# Side-chain substitutions in a nanobody against a tick regulatory protein

A tryptophan on a β-strand, with a tyrosine and several leucines for company, marked the binding site on the GTP cyclohydrolase 1 feedback regulatory protein from Ixodes. The binder was a nanobody (VHH). All structures and changes in binding were computed, and none was checked by experiment.

Target sequence: MPYLLVWSQVPGAAPTYLDGSQDPALLKELGGKVNKPVFSKRTLVKVDDTPCSVLNKLEVMGYKVLAVSGDTLGTVWTVHKS

Starting nanobody: QVQLQESGGGLVQPGGSLRLSCAASGFSVDEYMMSWVRQAPGEGREWVSSIDADEGDTYYADSVKGRFTIARDNVKNTLYLLMDSLKSDDTAVYYCARQTIVPGPDASWGQGTQVTVSS

This is the structural model for those sequences.
Amino acid sequence: MPYLLVWSQVPGAAPTYLDGSQDPALLKELGGKVNKPVFSKRTLVKVDDTPCSVLNKLEVMGYKVLAVSGDTLGTVWTVHKS
Amino acid sequence: QVQLQESGGGLVQPGGSLRLSCAASGFSVDEYMMSWVRQAPGEGREWVSSIDADEGDTYYADSVKGRFTIARDNVKNTLYLLMDSLKSDDTAVYYCARQTIVPGPDASWGQGTQVTVSS
């Protein structure tokens, strides 16, 4: 899957959430954990790290930020790996 | 139908305490990230606190950390904000919000409850 959504409530603080992949290599590199679904909800990866740290690691892995959007409830980065 | 109803606001002196409640219907409060957001007069909305879906990890803005506690009661399907050591800067309308996993237009908000901290 070439796209991920990276989300954080507070851009300078942990945690950071990922939507779009549960790849074991990604989980290991970021220290991410799969959030267990409750009632068959969409599963996210939760990383106990800041969005800046996560985005830097994703860049090393070949991801680029394509877009940023946000509101009072958080910031979303759309990232892509060719 | 998703509905959120805040209550518990009021007038309180500096150093005082209040407990806000947010009664939810149409969904279970443990299935979504739930947040408190406030808006002071003439200001934009400011995120205050969140409680994560499932595990219930809690997060706080620096301005309220150590003074406010977010909690939920899954049996009553209610979100709480326990506010201690209130300051005049805490005067605002407080809103409870159900966030979808990614922020966007699907967030649901309550009507708000007024908190006024004044001597």

Numbering is sequential along each chain and follows no antibody scheme. Of the nanobody's binding loops, CDR1 and CDR3 initially covered target Trp7, while CDR2 faced target Tyr17 and Lys46. Each variant was made from the best design so far, called the baseline, and compared with it.

## S50E+G104V

Binder Ser50 in CDR2 grazed target Gln9, and Gly104 in CDR3 grazed target Asp71. Predicted binding after S50E+G104V was greatly reduced, and both substitutions were discarded. The variant could not be placed reliably on the target, so its contacts offered no explanation. Either larger side chain may have crowded its surroundings.

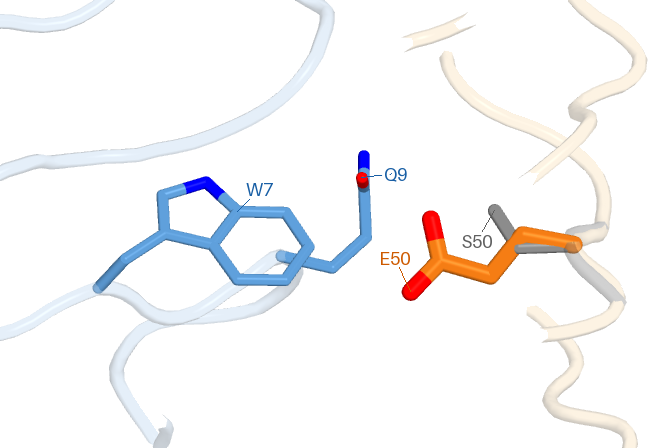
S50E overlaid on the earlier pose, with the old side chain gray, the new one orange, and target Trp7 and Gln9 blue. Throughout, dashed lines are the polar contacts of just the one model drawn; the text follows the consensus of the predictions, so the two can differ.

## D30I

Binder Asp30 in CDR1 had no stable contact with the target. The D30I variant was predicted to keep roughly the affinity of the baseline and was not adopted. Isoleucine found no partner either, which probably explains why exchanging a charge for a hydrocarbon mattered so little.

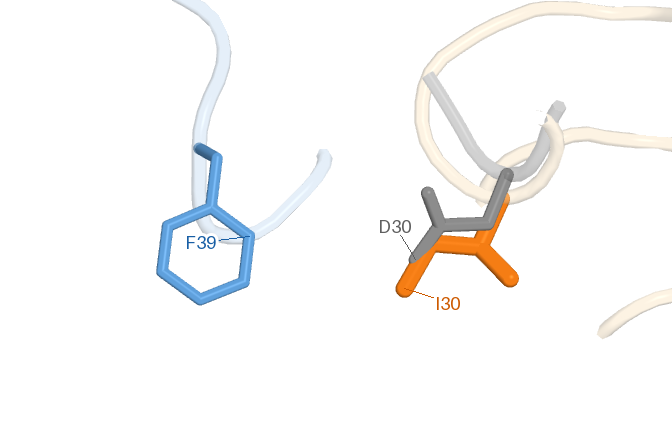
D30I with target Phe39.

## G104I

This substitution put a branched side chain on binder Gly104, which lay just within reach of target Asp71. With G104I included, the binder was expected to track the baseline closely, so glycine stayed. Ile104 rested against Asp71, but a charged residue presumably offered little reward for hydrophobic packing.

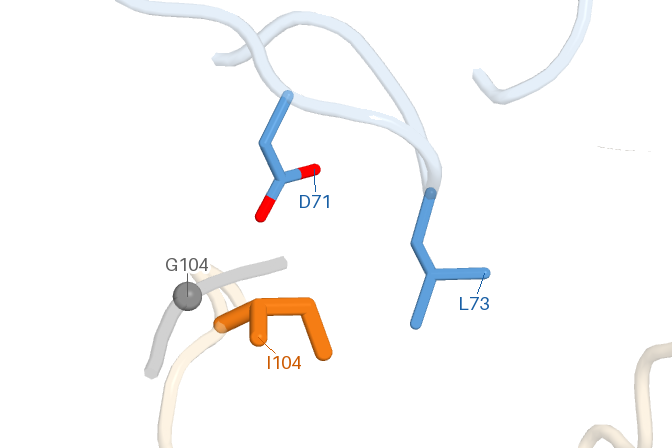
G104I with target Asp71 and Leu73.

## V102N

Binder Val102 in CDR3 leaned on target Val76. When V102N was introduced, modelled binding stayed about the same, and the baseline was retained. Asn102 had no lasting contact, binder Gln99 left target Trp7, and binder Ile101 left target Leu44. New packing between binder Ala53 and target Val38 may have offset these losses.

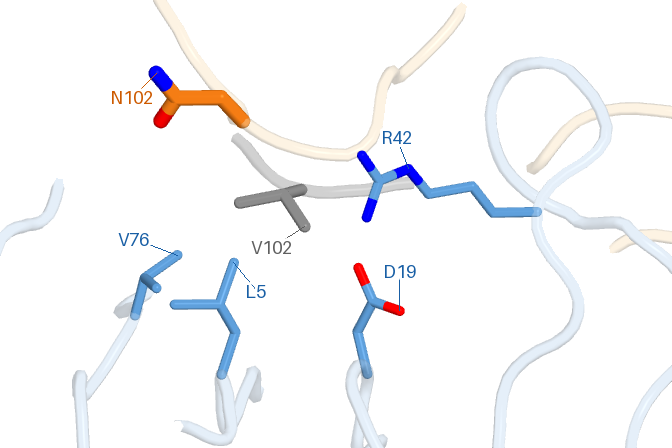
V102N with target Leu5, Asp19, Arg42 and Val76.

## E55D

Binder Glu55 in CDR2 had no steady partner on the target. Computed binding under E55D was improved, and this variant became the baseline.

Asp55 formed a salt bridge with target Lys46, joining binder Asp52 and Asp57 around that positive charge. Nearby, Asp52 gained a hydrogen bond to target Asn35, while binder Asp54 settled against Asn35 and hydrogen-bonded to the backbone of target Lys36. Aspartate carries the same charge as glutamate on a side chain one methylene shorter, so the benefit probably came from geometry.

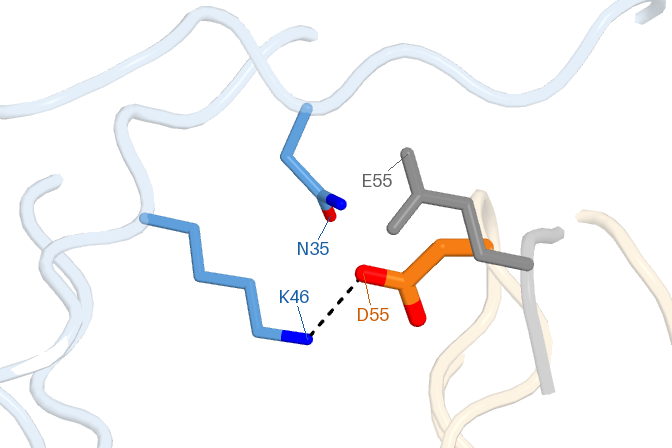
E55D with target Asn35 and Lys46.

## E31D

Binder Glu31 in CDR1 skimmed the target loop bearing Pro37, Phe39 and Ser40. Carrying E31D, the binder was predicted to bind like the baseline, and the substitution was dropped. Asp31 lay against Phe39, but a small acid probably gained little from an aromatic neighbor.

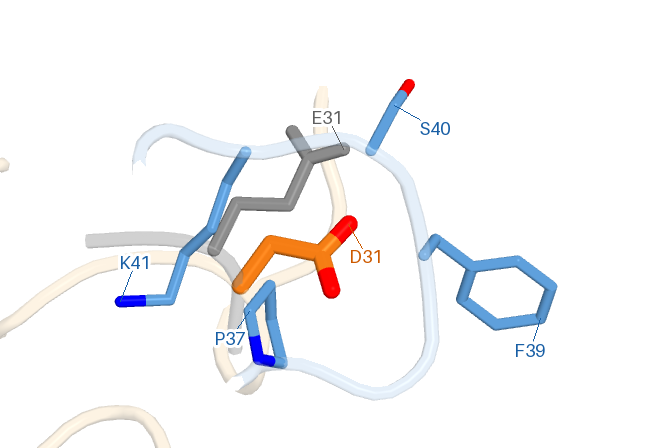
E31D with target Pro37, Phe39, Ser40 and Lys41.

## E31D+Q99H

The same shortening of Glu31 was paired with a substitution at binder Gln99 in CDR3, which contacted target Trp7 and Leu73 and hydrogen-bonded to the Leu73 backbone. Predicted binding after E31D+Q99H was essentially unchanged, and neither was kept. Asp31 again met target Phe39. His99 preserved the packing without the hydrogen bond, suggesting that the bond was dispensable or that the ring compensated for it.

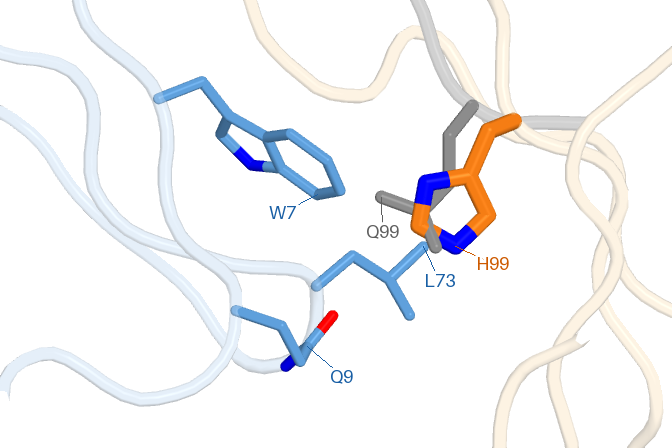
Q99H with target Trp7, Gln9 and Leu73.

## Q99H+P103F+P105K

All these substitutions fell in CDR3. Binder Gln99 sat against target Trp7 and Leu73, while neither Pro103 nor Pro105 held a stable contact in this baseline. The variant was predicted to gain affinity, and all three substitutions were carried forward.

Phe103 reached target Trp7 and Leu44, His99 packed as glutamine had but lacked its backbone hydrogen bond, and Lys105 found no partner. A phenyl ring suits such an aromatic and aliphatic patch, making Phe103 a plausible contributor, although it was not tested alone.

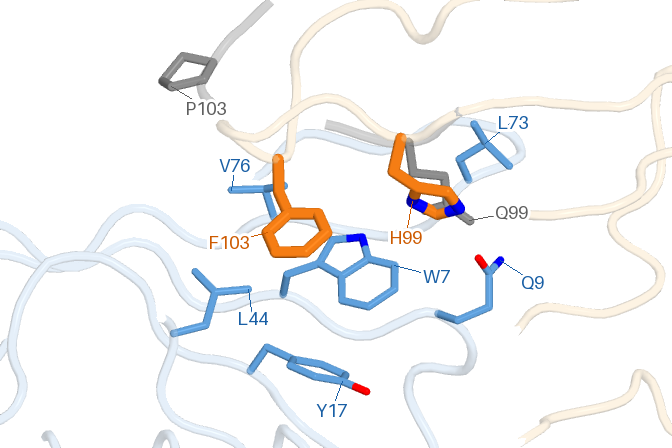
P103F and Q99H with target Trp7, Tyr17, Leu44 and Leu73, the old binder overlaid on the new pose.

## V102I

Binder Val102 now only brushed target Leu5. With V102I included, the binder was expected to stay level with the baseline, so valine remained. Ile102 made only glancing contact with target Phe39. Together with V102N, this suggested that the position bore little of the interface.

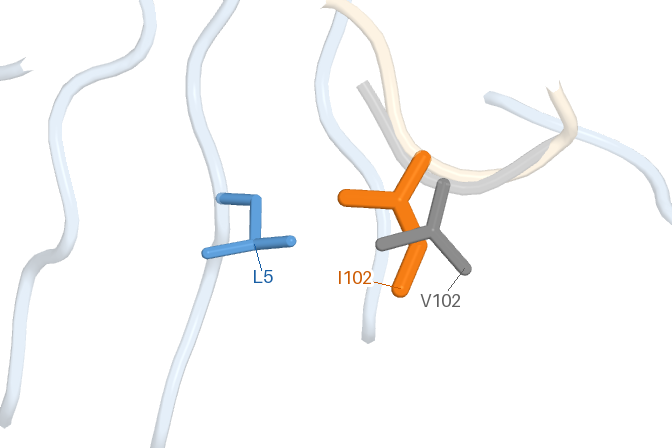
V102I with target Leu5.

## D54E+D57E

In CDR2, binder Asp54 nestled against target Asn35, Lys36 and Pro37 and hydrogen-bonded to the Lys36 backbone, while binder Asp57 paired with target Lys46. When D54E+D57E was introduced, modelled binding weakened, and the pair was rejected.

Glu57 preserved the salt bridge. Glu54 kept the backbone bond but lost the packing against Asn35, and binder Ile101 replaced Phe103 on target Leu44. The longer acid may have fitted less snugly at position 54, though this variant alone could not separate the substitutions.

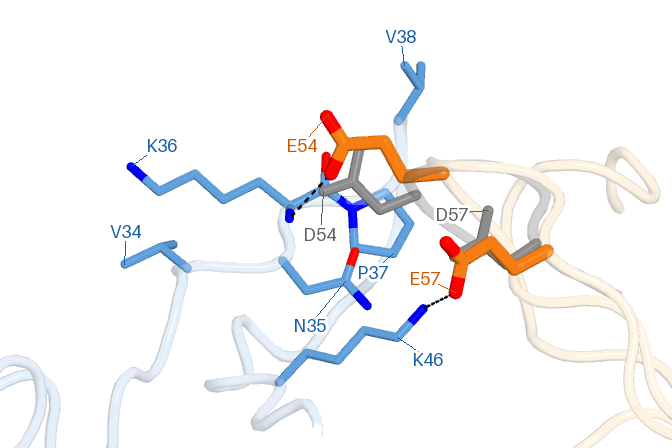
D54E and D57E with target Asn35, Lys36, Pro37 and Lys46.

## S28T+D57E

Binder Ser28 in CDR1 had no steady contact, and Asp57 was salt-bridged to target Lys46. Computed binding under S28T+D57E was improved, and both entered the baseline.

Thr28 lightly touched target Phe39, and Glu57 maintained the bridge, differences too small to explain the gain clearly. Since Glu57 appeared in both this variant and the last, D54E became the likelier cause of the earlier loss.

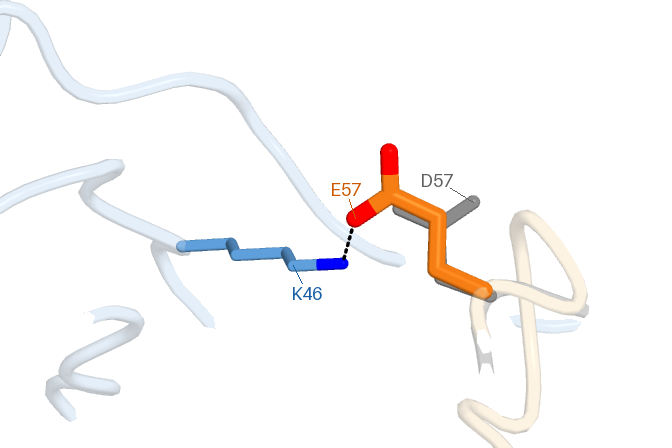
D57E with target Lys46.

## Y59G+I101M

Binder Tyr59 in CDR2 lay against target Pro15 and hydrogen-bonded to Lys46, while binder Ile101 in CDR3 rested on target Arg42. Carrying Y59G+I101M, the binder was predicted to bind far worse than the baseline and was set aside.

Gly59 lost the tyrosine's contacts, and binder Phe103 parted from target Tyr17. Met101 still met Arg42 and added target Leu44. Removal of the tyrosine's ring and hydroxyl therefore seemed the likelier cause, though neither substitution was isolated.

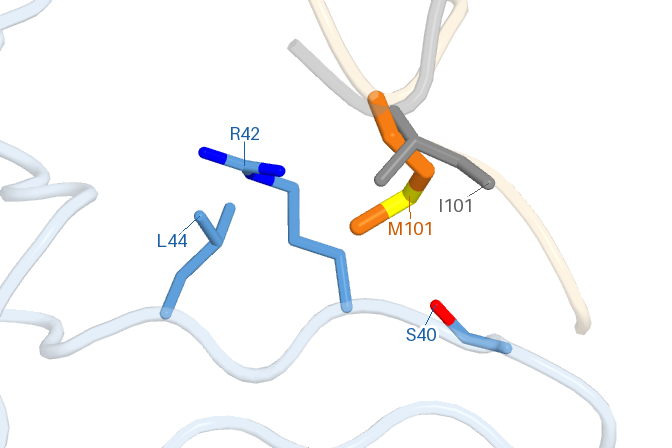
I101M with target Ser40, Arg42 and Leu44.

## D52I+D54N+I101Y

Binder Asp52 hydrogen-bonded to target Tyr17 and Asn35 and formed a salt bridge with Lys46. Binder Asp54 lay along target Asn35 to Pro37, and Ile101 touched target Arg42. Predicted binding after D52I+D54N+I101Y was sharply reduced, and the baseline stood.

Ile52 merely grazed target Tyr17 and Val38, Asn54 bonded to the Pro37 backbone, and Tyr101 stayed on Arg42. CDR1 also rearranged, with Met33 trading target Tyr17 for Phe39. An isoleucine side chain can form neither hydrogen bonds nor salt bridges, so disruption of the polar network was a reasonable explanation.

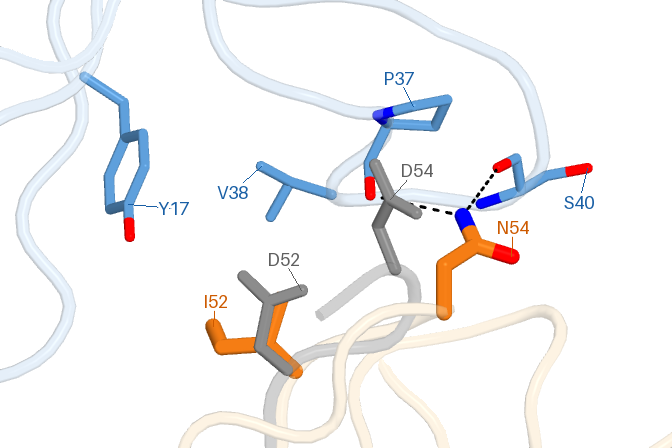
D54N and D52I with target Tyr17, Pro37, Val38 and Ser40, the old binder overlaid on the new pose.

## S35T+D55G

Binder Ser35 in CDR1 brushed target Leu73, and Asp55 paired with target Lys46. The S35T+D55G variant was predicted to lose a great deal of affinity and was discarded.

Thr35 pressed against Leu73, but Gly55 had no partner and the nanobody shifted on the target. Among other changes, binder His99 gained a hydrogen bond to the Leu73 backbone, while binder Asp52 lost its bond to target Asn35. That lost bond and the missing salt bridge had both arrived with E55D, which pointed to the removal of Asp55 without clearing Thr35.

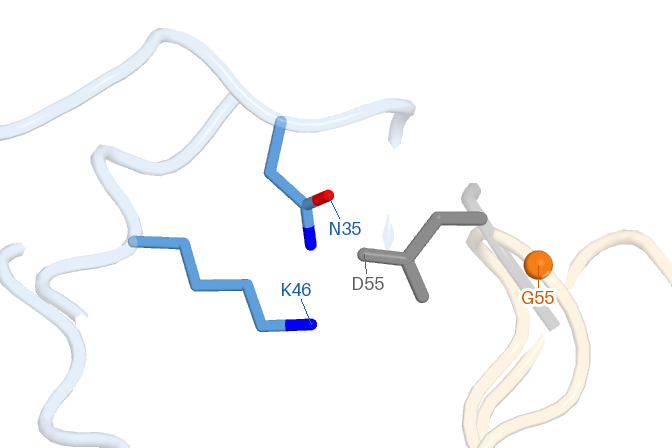
D55G with target Asn35 and Lys46.

## H99Q+F103P

This pair restored the starting residues at binder His99, which touched target Trp7 and Leu73, and binder Phe103, which touched target Trp7, Tyr17 and Leu44. With H99Q+F103P included, the binder was expected to underperform the baseline by a wide margin, so both rings stayed.

Gln99 kept Leu73 and hydrogen-bonded to target Gln9, while Pro103 met target Leu5. Both had left Trp7, and binder Ile101 moving onto Trp7 and Leu44 apparently did not compensate. Because Q99H had looked neutral alongside E31D, losing Phe103 probably mattered more.

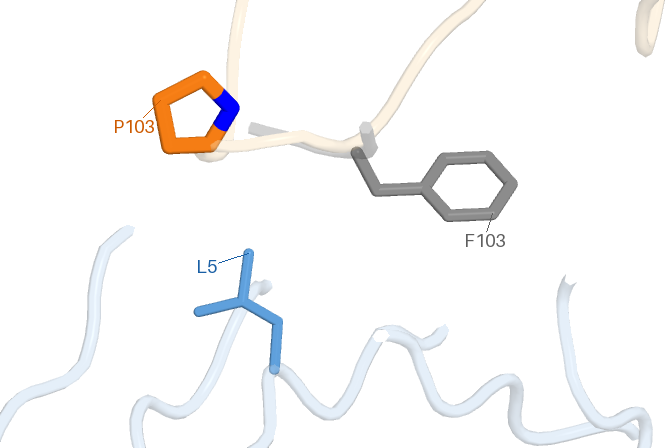
F103P with target Leu5, the old binder overlaid on the new pose.

## D30V+D52Q+I101E

Binder Asp30 skimmed target Pro37 and Phe39, Asp52 linked target Tyr17, Asn35 and Lys46, and Ile101 leaned on target Arg42. When D30V+D52Q+I101E was introduced, modelled binding weakened greatly, and none of it was kept.

The pose changed, taking binder Met33 off target Trp7 and Tyr17. Val30 had no stable contact, Gln52 made only faint ones, and Glu101 met target Phe39 and hydrogen-bonded to Ser40. Polarity without charge may have been insufficient at position 52, although the acid at 101 was also suspect.

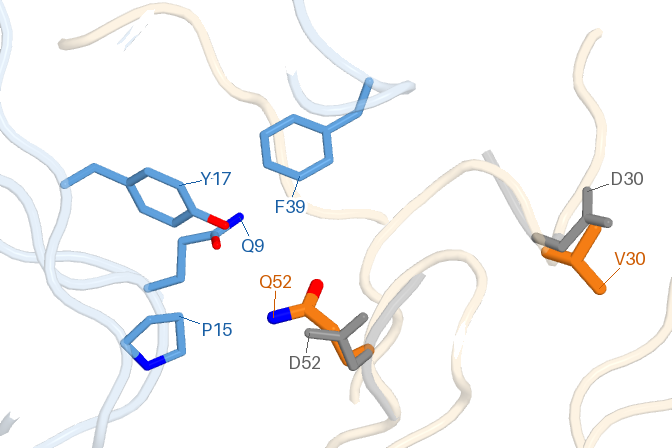
D52Q and D30V with target Gln9, Pro15, Tyr17 and Phe39, the old binder overlaid on the new pose.

## E31D+T58I+I101D

Binder Glu31 rested on target Phe39, Thr58 in CDR2 had no steady partner, and Ile101 contacted target Arg42. Computed binding under E31D+T58I+I101D was severely impaired, leaving the baseline in place.

Asp31 only grazed its target loop, and Ile58 made no lasting contact. Asp101 hydrogen-bonded to target Ser40 and formed no salt bridge with Arg42, despite their opposite charges. Packing was also lost at binder Ala53, Asp54 and Phe103. E31D had been tolerated earlier, so the acid at 101 or an indirect effect of Ile58 seemed more likely to be responsible.

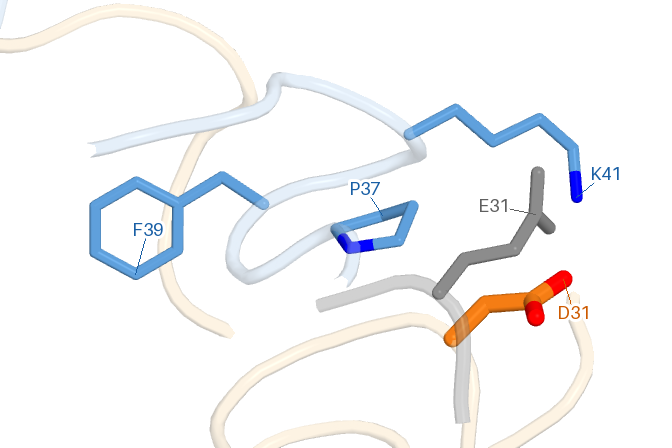
E31D with target Pro37, Phe39 and Lys41.

## A53R+F103M+G104R

Binder Ala53 in CDR2 sat against target Pro37, Phe103 covered target Trp7, Tyr17 and Leu44, and Gly104 brushed target Val76. Carrying A53R+F103M+G104R, the binder was predicted to bind worse than the baseline and was not adopted.

Arg53 hydrogen-bonded to target Asn35, Ser40 and the Arg42 backbone. Arg104 formed a salt bridge with target Asp71 and hydrogen bonds to Ser69 and the Gly74 backbone. Met103, however, barely reached target Leu5 and Arg42. Polar groups must shed water to pair up, so the new bonds may have been worth less than the lost aromatic packing.

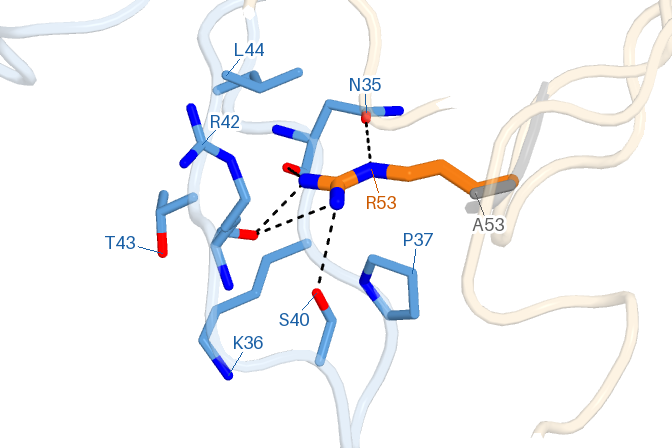
A53R with target Asn35, Pro37, Ser40, Arg42 and Leu44.

## The resulting design and what the target favored

The best design carried S28T+E55D+D57E+Q99H+P103F+P105K. It was predicted to bind far better than the starting nanobody, with moderate confidence in its modelled interface.

Final sequence: QVQLQESGGGLVQPGGSLRLSCAASGFTVDEYMMSWVRQAPGEGREWVSSIDADDGETYYADSVKGRFTIARDNVKNTLYLLMDSLKSDDTAVYYCARHTIVFGKDASWGQGTQVTVSS

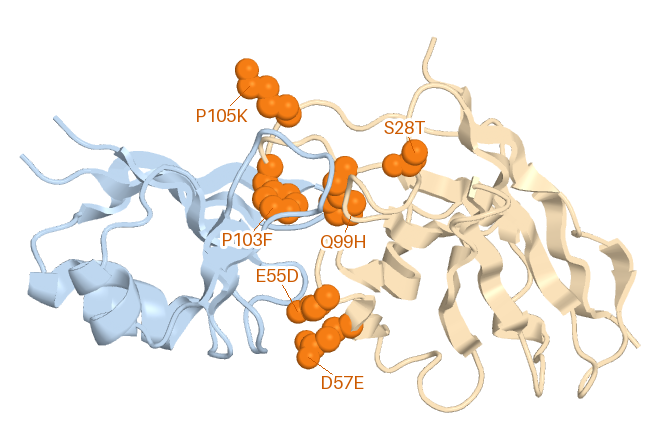
The final complex, with the target pale blue, the binder pale orange, and side chains that differ from the start as orange spheres.

The predictions favored an acidic CDR2 around target Lys46, with Asp52, Asp55 and an acid at 57 supplying salt bridges and Tyr59 a hydrogen bond. Binder Asp54 fitted against target Asn35 to Pro37. The preference for aspartate over glutamate at 55 was the only gain traced to a single substitution.

Around target Trp7, Tyr17, Leu44 and Leu73, they favored rings and nonpolar side chains, supplied by binder Phe103, His99 and Met33, with Ile101 nearby on target Arg42. The framework completed the interface, with Val37 and Arg45 on target Thr72, Trp47 on target Gln9 and Val10, and Trp109 on target Leu73.

Binder positions 30, 31, 102 and 104 tolerated the single substitutions tried. The predictions disfavored variants that removed the charge at 52 or 55, altered Asp54, lost the ring at 59 or 103, placed an acid at 101, or combined Glu50 with Val104. Each of these cautions came from substitutions made together, so the blame on any one position remained an inference.